Mutational analysis of a nanobody against a PilZ domain-containing protein

The target was a PilZ domain-containing protein with the sequence: MIVEHFSNGDLNLHVCNISAHGFMVDDAHSLSRGDRVIIRLPVVGRIEAYVIWTRDERAGFQFERIIRLDDFVAIIDTLQPNPRLRRNR

The starting nanobody (VHH), numbered sequentially rather than by an antibody scheme, was: EVQLVESGGGLVQPGGSLTLSCAASGSISSADLLAWYRQAPGKKRELVAGISQDGETIYMDSVKGRFTISRDNAKNSVYLQMNSLRAEDTAVYYCAAFFGIDYDRLRIRGYWGQGTLVTVSS

Here is the predicted structure of the unmutated complex.
Amino acid sequence: MIVEHFSNGDLNLHVCNISAHGFMVDDAHSLSRGDRVIIRLPVVGRIEAYVIWTRDERAGFQFERIIRLDDFVAIIDTLQPNPRLRRNR
Amino acid sequence: EVQLVESGGGLVQPGGSLTLSCAASGSISSADLLAWYRQAPGKKRELVAGISQDGETIYMDSVKGRFTISRDNAKNSVYLQMNSLRAEDTAVYYCAAFFGIDYDRLRIRGYWGQGTLVTVSS
């Protein structure tokens, strides 16, 4: 996923956990607490976030605003809209 | 990993009430979204109600004012109070808990119950 860093230019990071409040990456390099970025999400579009922690190669980000609950539900429904009735085998 | 078990479904007359319960086998306090979905035969599953980790709620338009979602983190449980039931509310109701989105794998980190049937019939 492309993450636009305000100072370092575009980064290609593995965004491995997105919540309504923020996201986490597990392949961070040269990120510092307080760094500002923009990512693009479905439904929401471009949203600003900032680094709140770094540890090893992981970094946690907080969005500048909480994603609205109806937008967050819409993202979930886009990716997995139905309970999957699996074959019983 | 969390298992979800719904209960409280059944047959009820129009205008009646039911309370659905969803018991989780583990902690739900960190879930980003707890939700009730429903699916009538031959129809797409639809969101009925959701509650965020922060306690914000959302309802589909047709149930707003009649249904109330709530959570009890100490009991690892989610509830749906359904009042003023109508024939159109007849469906299998599913509890779901979502703990985040793995965008690279296009997967939601979520768990679903087996469903409980609600039938509203005169």

All structures and binding changes described here were predicted computationally, and none was observed in an experiment.

1. The first step examined D54E/I108S. In the binder's CDR2, D54 had hydrogen-bonded to target H21, while I108 in CDR3 had rested against target I76, L79 and Q80. Predicted binding was enhanced. E54 kept the bond and also reached target I66, presumably through its extra length, and S108 retained I76 while hydrogen-bonding to Q80. Elsewhere, binder D32, L33 and R109 gained contacts with target A20, F72 and N17, respectively. Neither mutation could be credited alone, and both entered the template, the leading design on which each subsequent step was made.

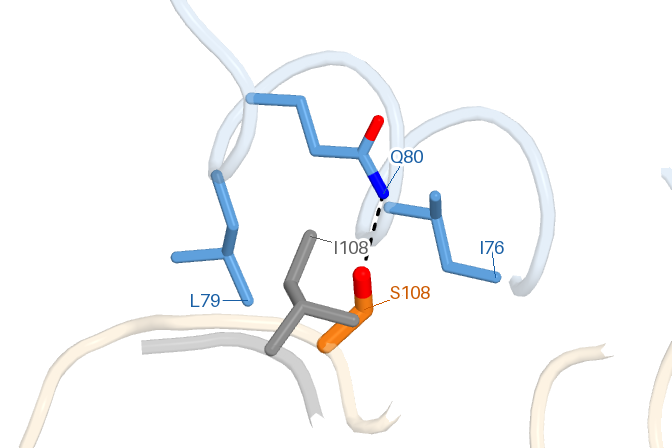
I108S beside target I76, L79 and Q80, with the old side chain in gray, the new one in orange and target residues in blue. The close-ups each come from a single predicted structure, whose polar contacts are dashed; the text follows the consensus of the predictions, so the two can differ.

2. I101T/R109K altered two CDR3 residues. I101 had made backbone hydrogen bonds to target N17 and I18 and packed against F72 and I75; R109 had bonded to target N17 and the C16 backbone. The modelled effect was to weaken binding greatly. The variant could not be placed reliably on the target. Threonine may have been too polar for the hydrophobic patch, and lysine unable to reproduce arginine's bonds, but the two effects were not separated.

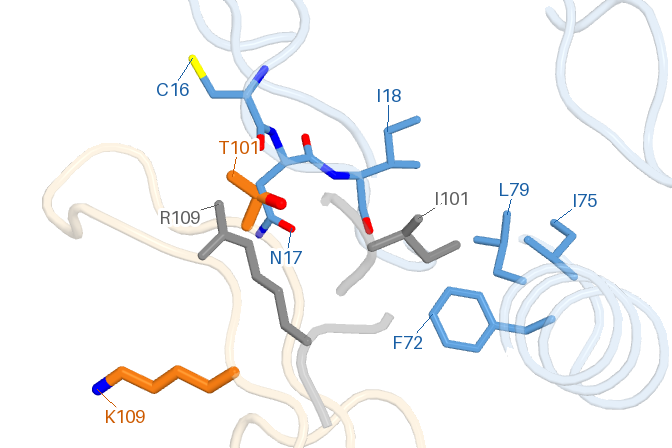
I101T/R109K, laid onto the template's pose, with target C16, N17, I18, F72 and I75.

3. R107D reversed the charge of a CDR3 arginine that had lain near the similarly charged target R84. The mutation was predicted to make the nanobody bind worse. D107 formed a hydrogen bond to target Q80, while binder R109 lost its packing against target N17. Removing an apparent repulsion and adding a bond would ordinarily help, so these contacts did not readily explain the result.

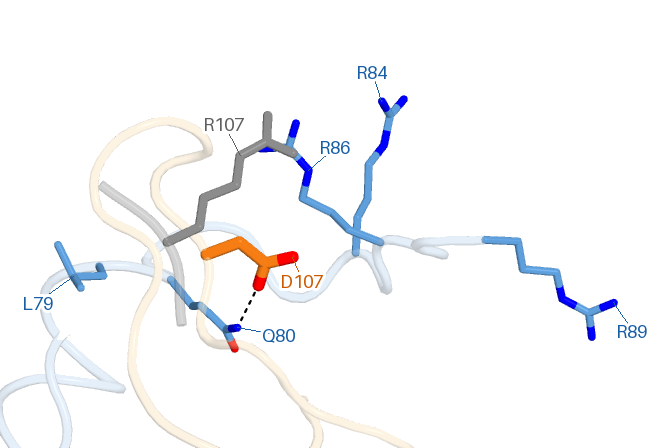
R107D with target L79, Q80 and R84.

4. R107Q replaced the same arginine, close to target R84, with a neutral amide. Carrying it, the nanobody was expected to bind about as well as the template, which was retained. Q107 only grazed target L79, suggesting that the positive charge mattered little on balance. Binder R109 again lost its packing on target N17, so that loss alone was unlikely to account for the aspartate result.

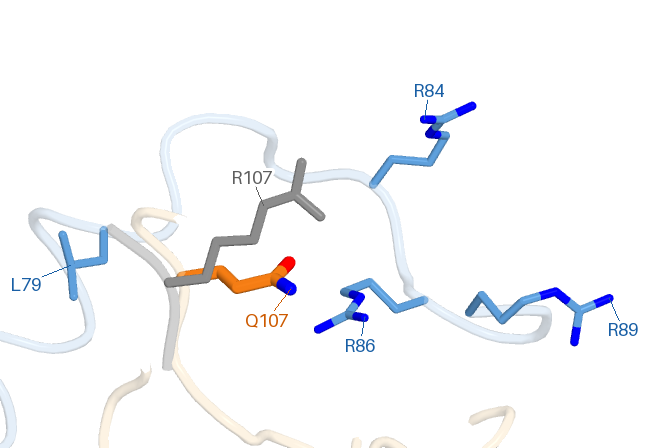
R107Q with target L79, R84, R86 and R89.

5. This step examined R109W, at the CDR3 arginine that had hydrogen-bonded to target N17 and the backbone of C16. Computed binding was diminished. W109 made only glancing contact with either residue, and new framework contacts with target P83, R84 and R87 did not compensate. The rigid indole probably could not substitute for a flexible side chain ending in several hydrogen-bond donors.

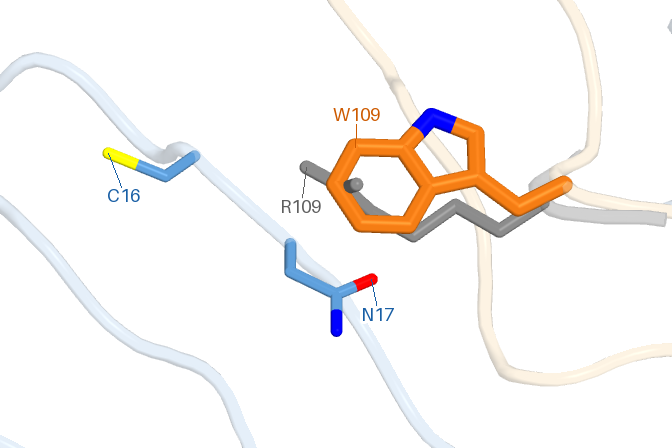
R109W beside target C16 and N17.

6. I101L/R107I changed both the CDR3 isoleucine that had engaged target N17, I18, F72 and I75 and the arginine near target R84. What the pair did to predicted binding was weaken it. L101 preserved the backbone bonds and added packing with target I18 and L79, and I107 met target Q80, but binder Y37 lost its hydrogen bond to target D77. That loss may have outweighed the added packing, although neither mutation could be singled out.

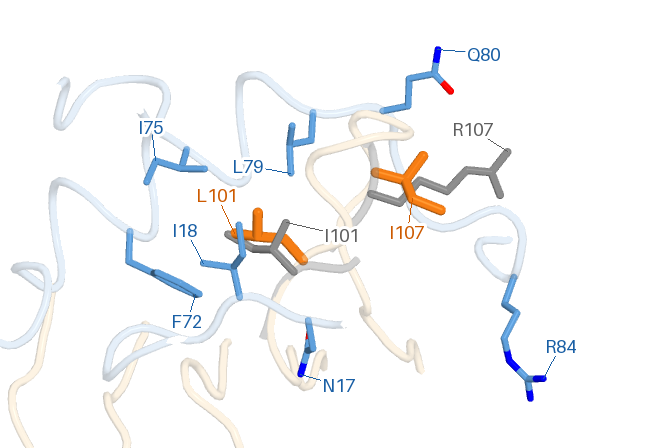
I101L/R107I with target N17, I18, F72, I75, L79, Q80 and R84.

7. S108M lengthened the CDR3 residue that had touched target I76 and hydrogen-bonded to Q80. In the model, it made the nanobody bind far worse. No dependable binding arrangement emerged. Because isoleucine had been accommodated here, methionine's length was a likelier difficulty than its hydrophobicity.

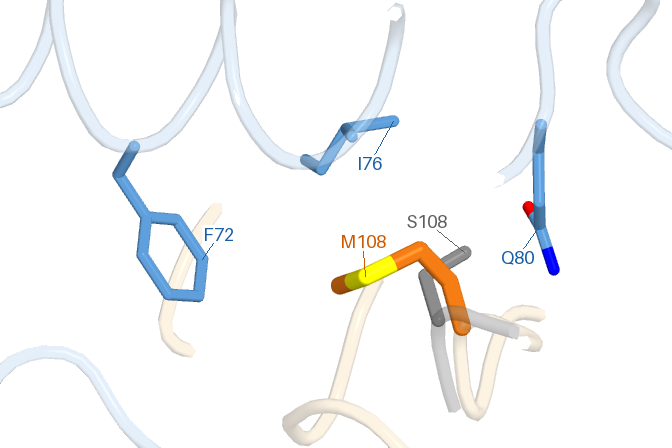
S108M with target F72, I76 and Q80.

8. R109F put a phenyl ring in place of the CDR3 arginine bonded to target C16 and N17. With this mutation, the nanobody was predicted to be a weaker binder than the template. F109 merely brushed N17, the binder shifted on the target, and its D104 no longer packed against target H14. As with tryptophan, the missing hydrogen bonds were the probable cause.

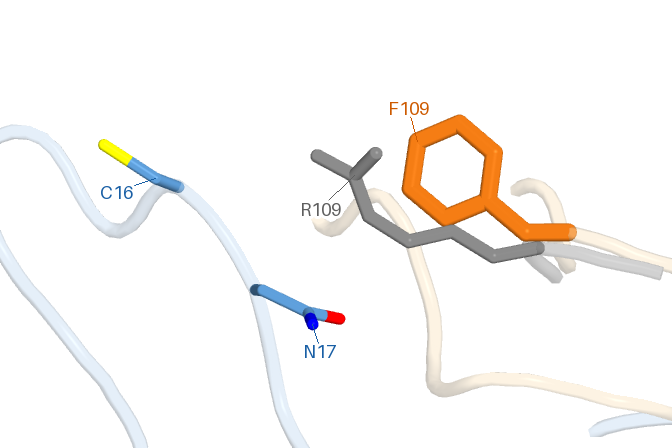
R109F beside target C16 and N17.

9. D104F was examined at a CDR3 position where aspartate had both packed against and hydrogen-bonded to target H14. Modelled binding was essentially unaffected, and the template kept D104. F104 still lay against the histidine but made no hydrogen bond. Either the bond contributed little or contact with the aromatic ring made up for it.

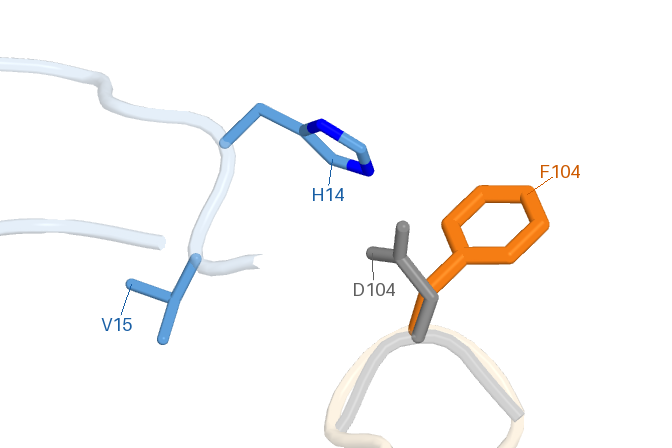
D104F beside target H14 and V15.

10. F98L removed an aromatic ring from CDR3 that had rested on target I76 and Q80. Its computed effect was to weaken binding. L98 scarcely reached I76, and the contacts of binder L33 with target F72 and binder Y37 with target D77 were lost. Binder I101 picked up I76, while binder E56 bonded to the target L69 backbone but approached the similarly charged D70. Leucine was probably too small to fill the space against the target helix.

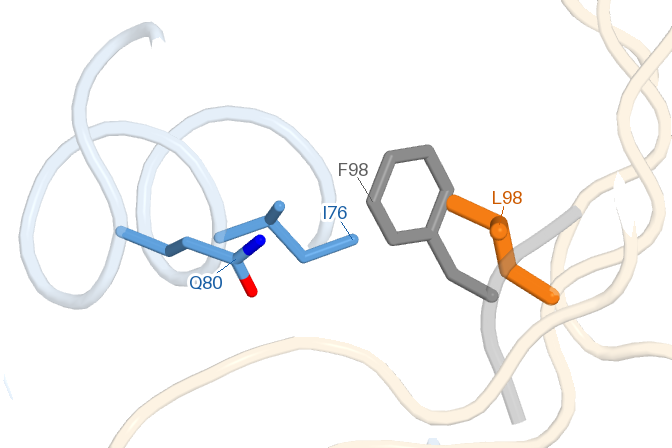
F98L with target I76 and Q80.

11. R109M exchanged the CDR3 arginine that had bonded to target C16 and N17 for a flexible, nonpolar residue. By prediction, this made the nanobody bind worse. M109 held no lasting contact with the target. Together with the aromatic substitutions, this suggested that the position depended on arginine's polar head more than on bulk or flexibility.

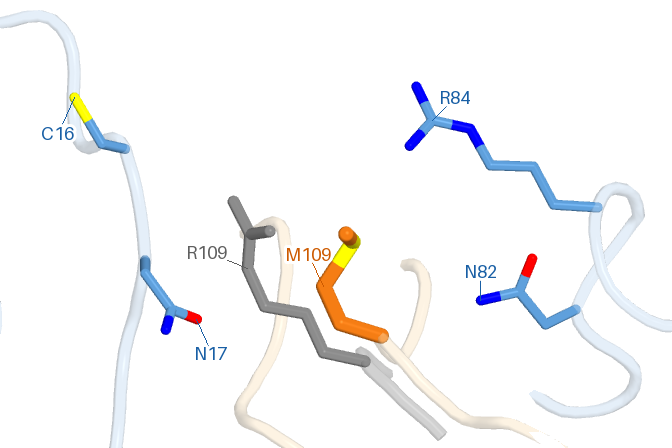
R109M with target C16, N17, N82 and R84.

12. G100N/Y103I changed a CDR3 glycine that had skimmed target N17, I18, S19 and F72, along with a tyrosine that had packed against target M1, I18 and P42. Carrying both, the nanobody was expected to be a far weaker binder than the template. Its position on the target was too uncertain to assign contacts. A side chain at position 100 may have crowded the interface, or the branched isoleucine may have fitted poorly, but the pair did not distinguish these possibilities.

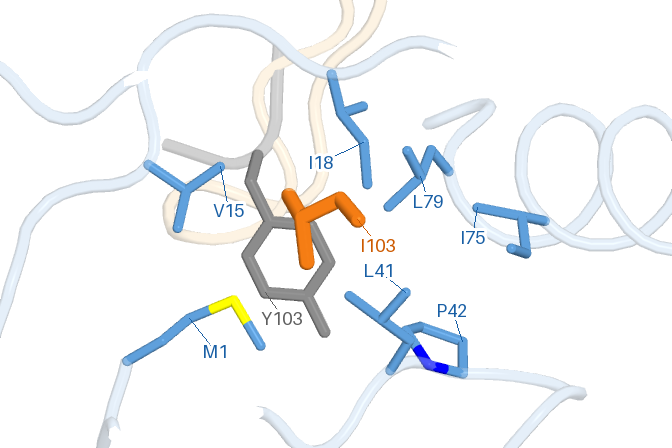
Y103I with target M1, V15, I18 and P42.

13. This step examined E54S, shortening the CDR2 glutamate that had hydrogen-bonded to target H21 and touched I66. Predicted binding was reduced. S54 made no persistent target contact, and binder D104 lost its packing against target H14. Since both aspartate and glutamate had bonded to H21, serine probably lacked the reach or the carboxylate needed.

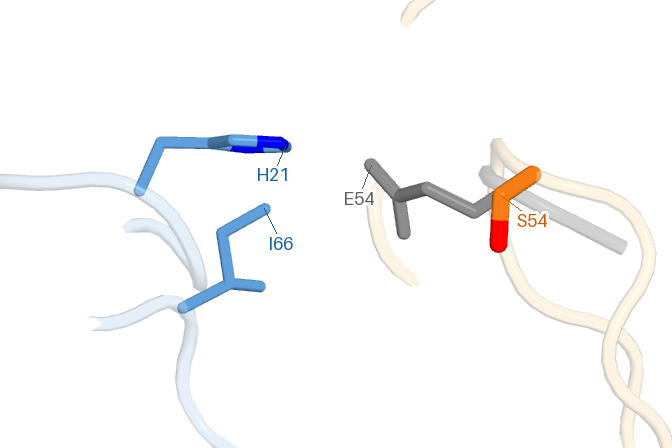
E54S beside target H21 and I66.

14. S52D/F98M combined a mutation in CDR2, where serine had contacted target L69, with one in CDR3, where phenylalanine had covered target I76 and Q80. Together they weakened modelled binding severely. D52 remained against L69, whereas M98 kept only I76. As with F98L, binder I101 gained target I76 and binder L33 lost target F72. A charge beside leucine and the loss of the ring were both plausible costs, of unknown relative size.

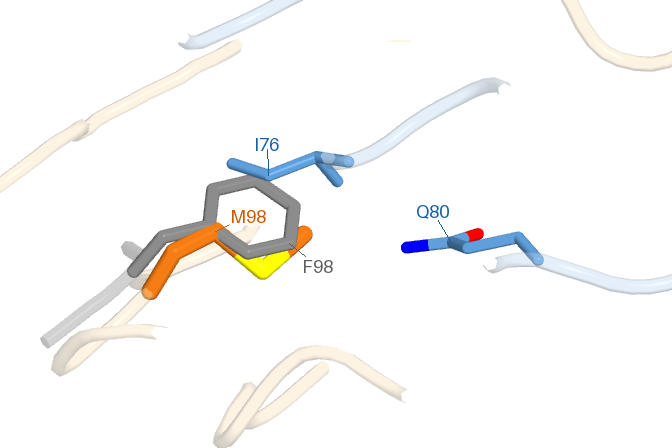
F98M with target I76 and Q80.

15. Y103M replaced the CDR3 tyrosine that had lain against target M1, I18 and P42. The mutation was predicted to make the nanobody bind better, and it joined the template. M103 packed against target V15, C16 and I18 and formed a backbone-to-backbone hydrogen bond with C16. The slimmer, flexible side chain probably let the loop pair more closely with the target strand. This apparently outweighed the packing lost by binder L33, D104 and R109.

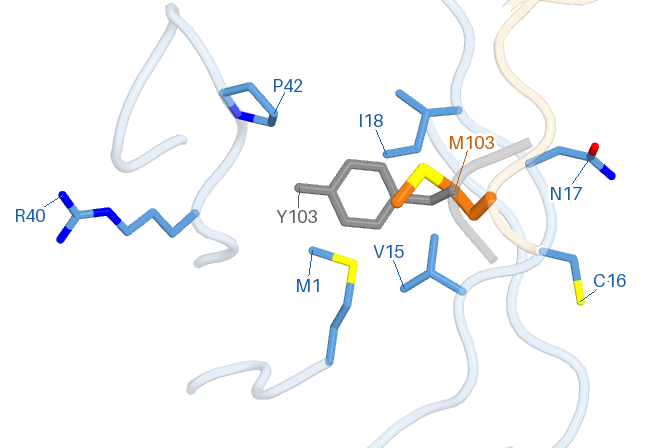
Y103M with target M1, V15, C16, N17, I18 and P42.

16. S52K introduced a long, positively charged side chain where the CDR2 serine had touched target L69. Carrying it, the nanobody was computed to be a much weaker binder than the template. No trustworthy placement on the target was obtained. Lysine was probably too large or too charged for this hydrophobic neighbor, a reading compatible with the earlier variant containing S52D.

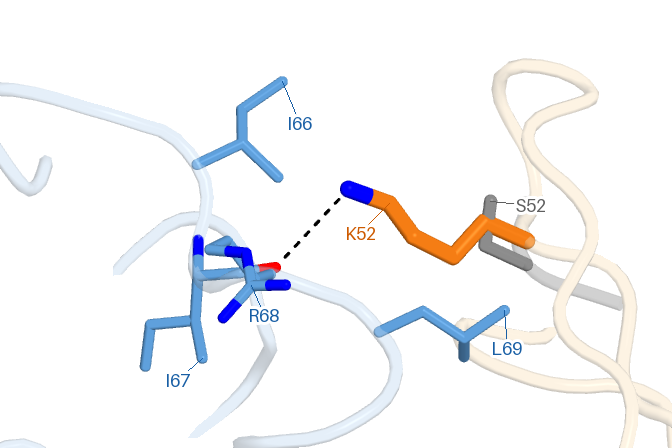
S52K with target I66, I67, R68 and L69.

17. S108P was examined in CDR3, where the serine of the current template had packed against target I76 alone. Predicted binding was greatly enhanced, and the mutation was carried forward. The binder shifted its position, with P108 contacting target I76, L79 and Q80, while binder F98 gained packing on Q80 and binder M103 on target N17. The original isoleucine had touched the same residues as proline, so the benefit may have owed as much to a compact ring that restrained the loop as to hydrophobic contact.

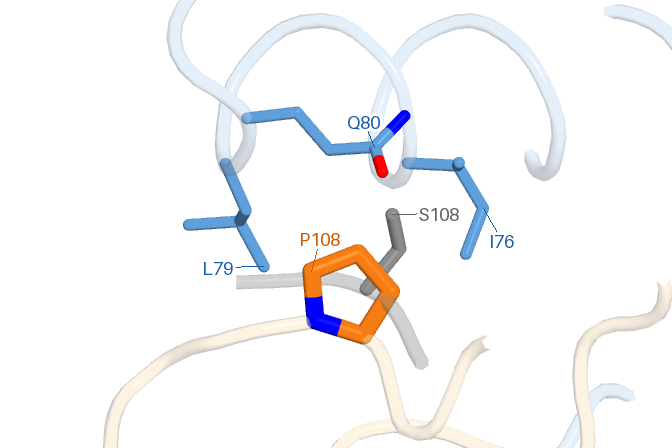
S108P beside target I76, L79 and Q80.

18. D32Y enlarged a CDR1 residue that had packed against target S19, A20 and F72 and hydrogen-bonded to the A20 backbone. Its predicted effect was to weaken binding sharply. Y32 contacted target S19, H21 and F72 but lacked the bond to A20. Binder E54 lost target I66 and binder M103 lost target N17, although CDR3 gained packing on target M1 and I18. The bulky ring probably both removed a polar anchor and disturbed the neighboring loops.

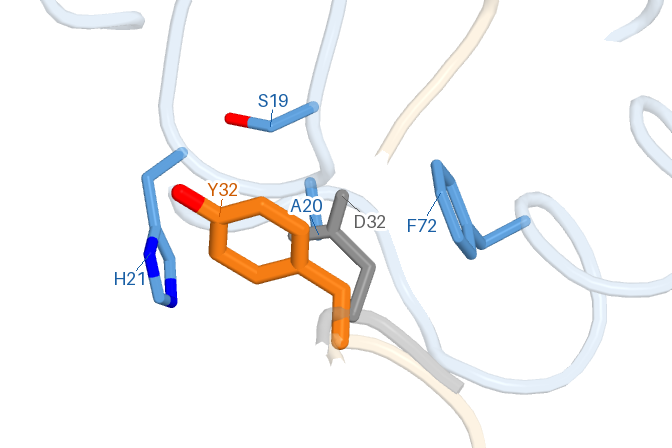
D32Y with target S19, A20, H21 and F72.

The highest-ranked design was the template from step 17, which differed from the start by D54E/Y103M/I108P. It was predicted to bind far better than the starting nanobody, and its interface was modelled with confidence. Its sequence was: EVQLVESGGGLVQPGGSLTLSCAASGSISSADLLAWYRQAPGKKRELVAGISQEGETIYMDSVKGRFTISRDNAKNSVYLQMNSLRAEDTAVYYCAAFFGIDMDRLRPRGYWGQGTLVTVSS

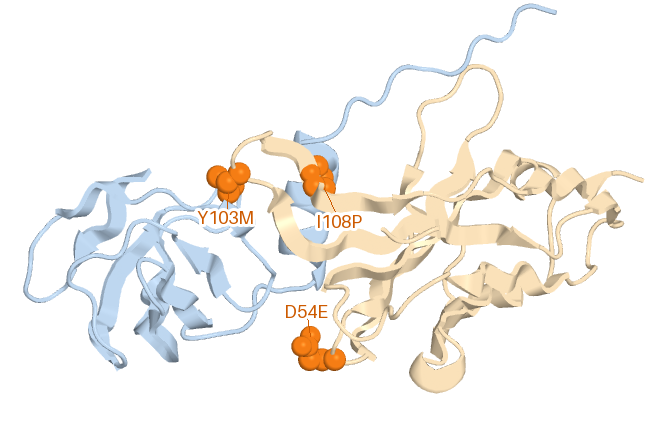
The whole final complex, with the target in pale blue, the binder in pale orange and the side chains of D54E/Y103M/I108P as orange spheres.

Overall, the predictions favored a CDR3 that paired with the target's C16–I18 strand while packing against the helical surface around I75, I76 and L79. On the binder, this meant a hydrophobic I101 and a flexible M103, both making backbone hydrogen bonds, together with an aromatic F98, a compact P108 and an arginine at 109 to bond with target N17. Around this core, they favored a short acidic D32 at the target A20 backbone, a carboxylate at 54 within reach of target H21, and a small, neutral S52 beside target L69. The framework also took part, with Y37 bonding to target D77 and residues between Q39 and R45 meeting the target's C-terminal loop, although these positions were not varied.

Binder position 104 tolerated phenylalanine and position 107 glutamine, without predicted gain. The changes to avoid were long or bulky side chains at 32, 52 and 108, leucine at 98, serine at 54, aspartate at 107 and hydrophobic replacements for R109. Mutations at G100 and I101 appeared only in unfavorable pairs, so the case for preserving those residues was less direct.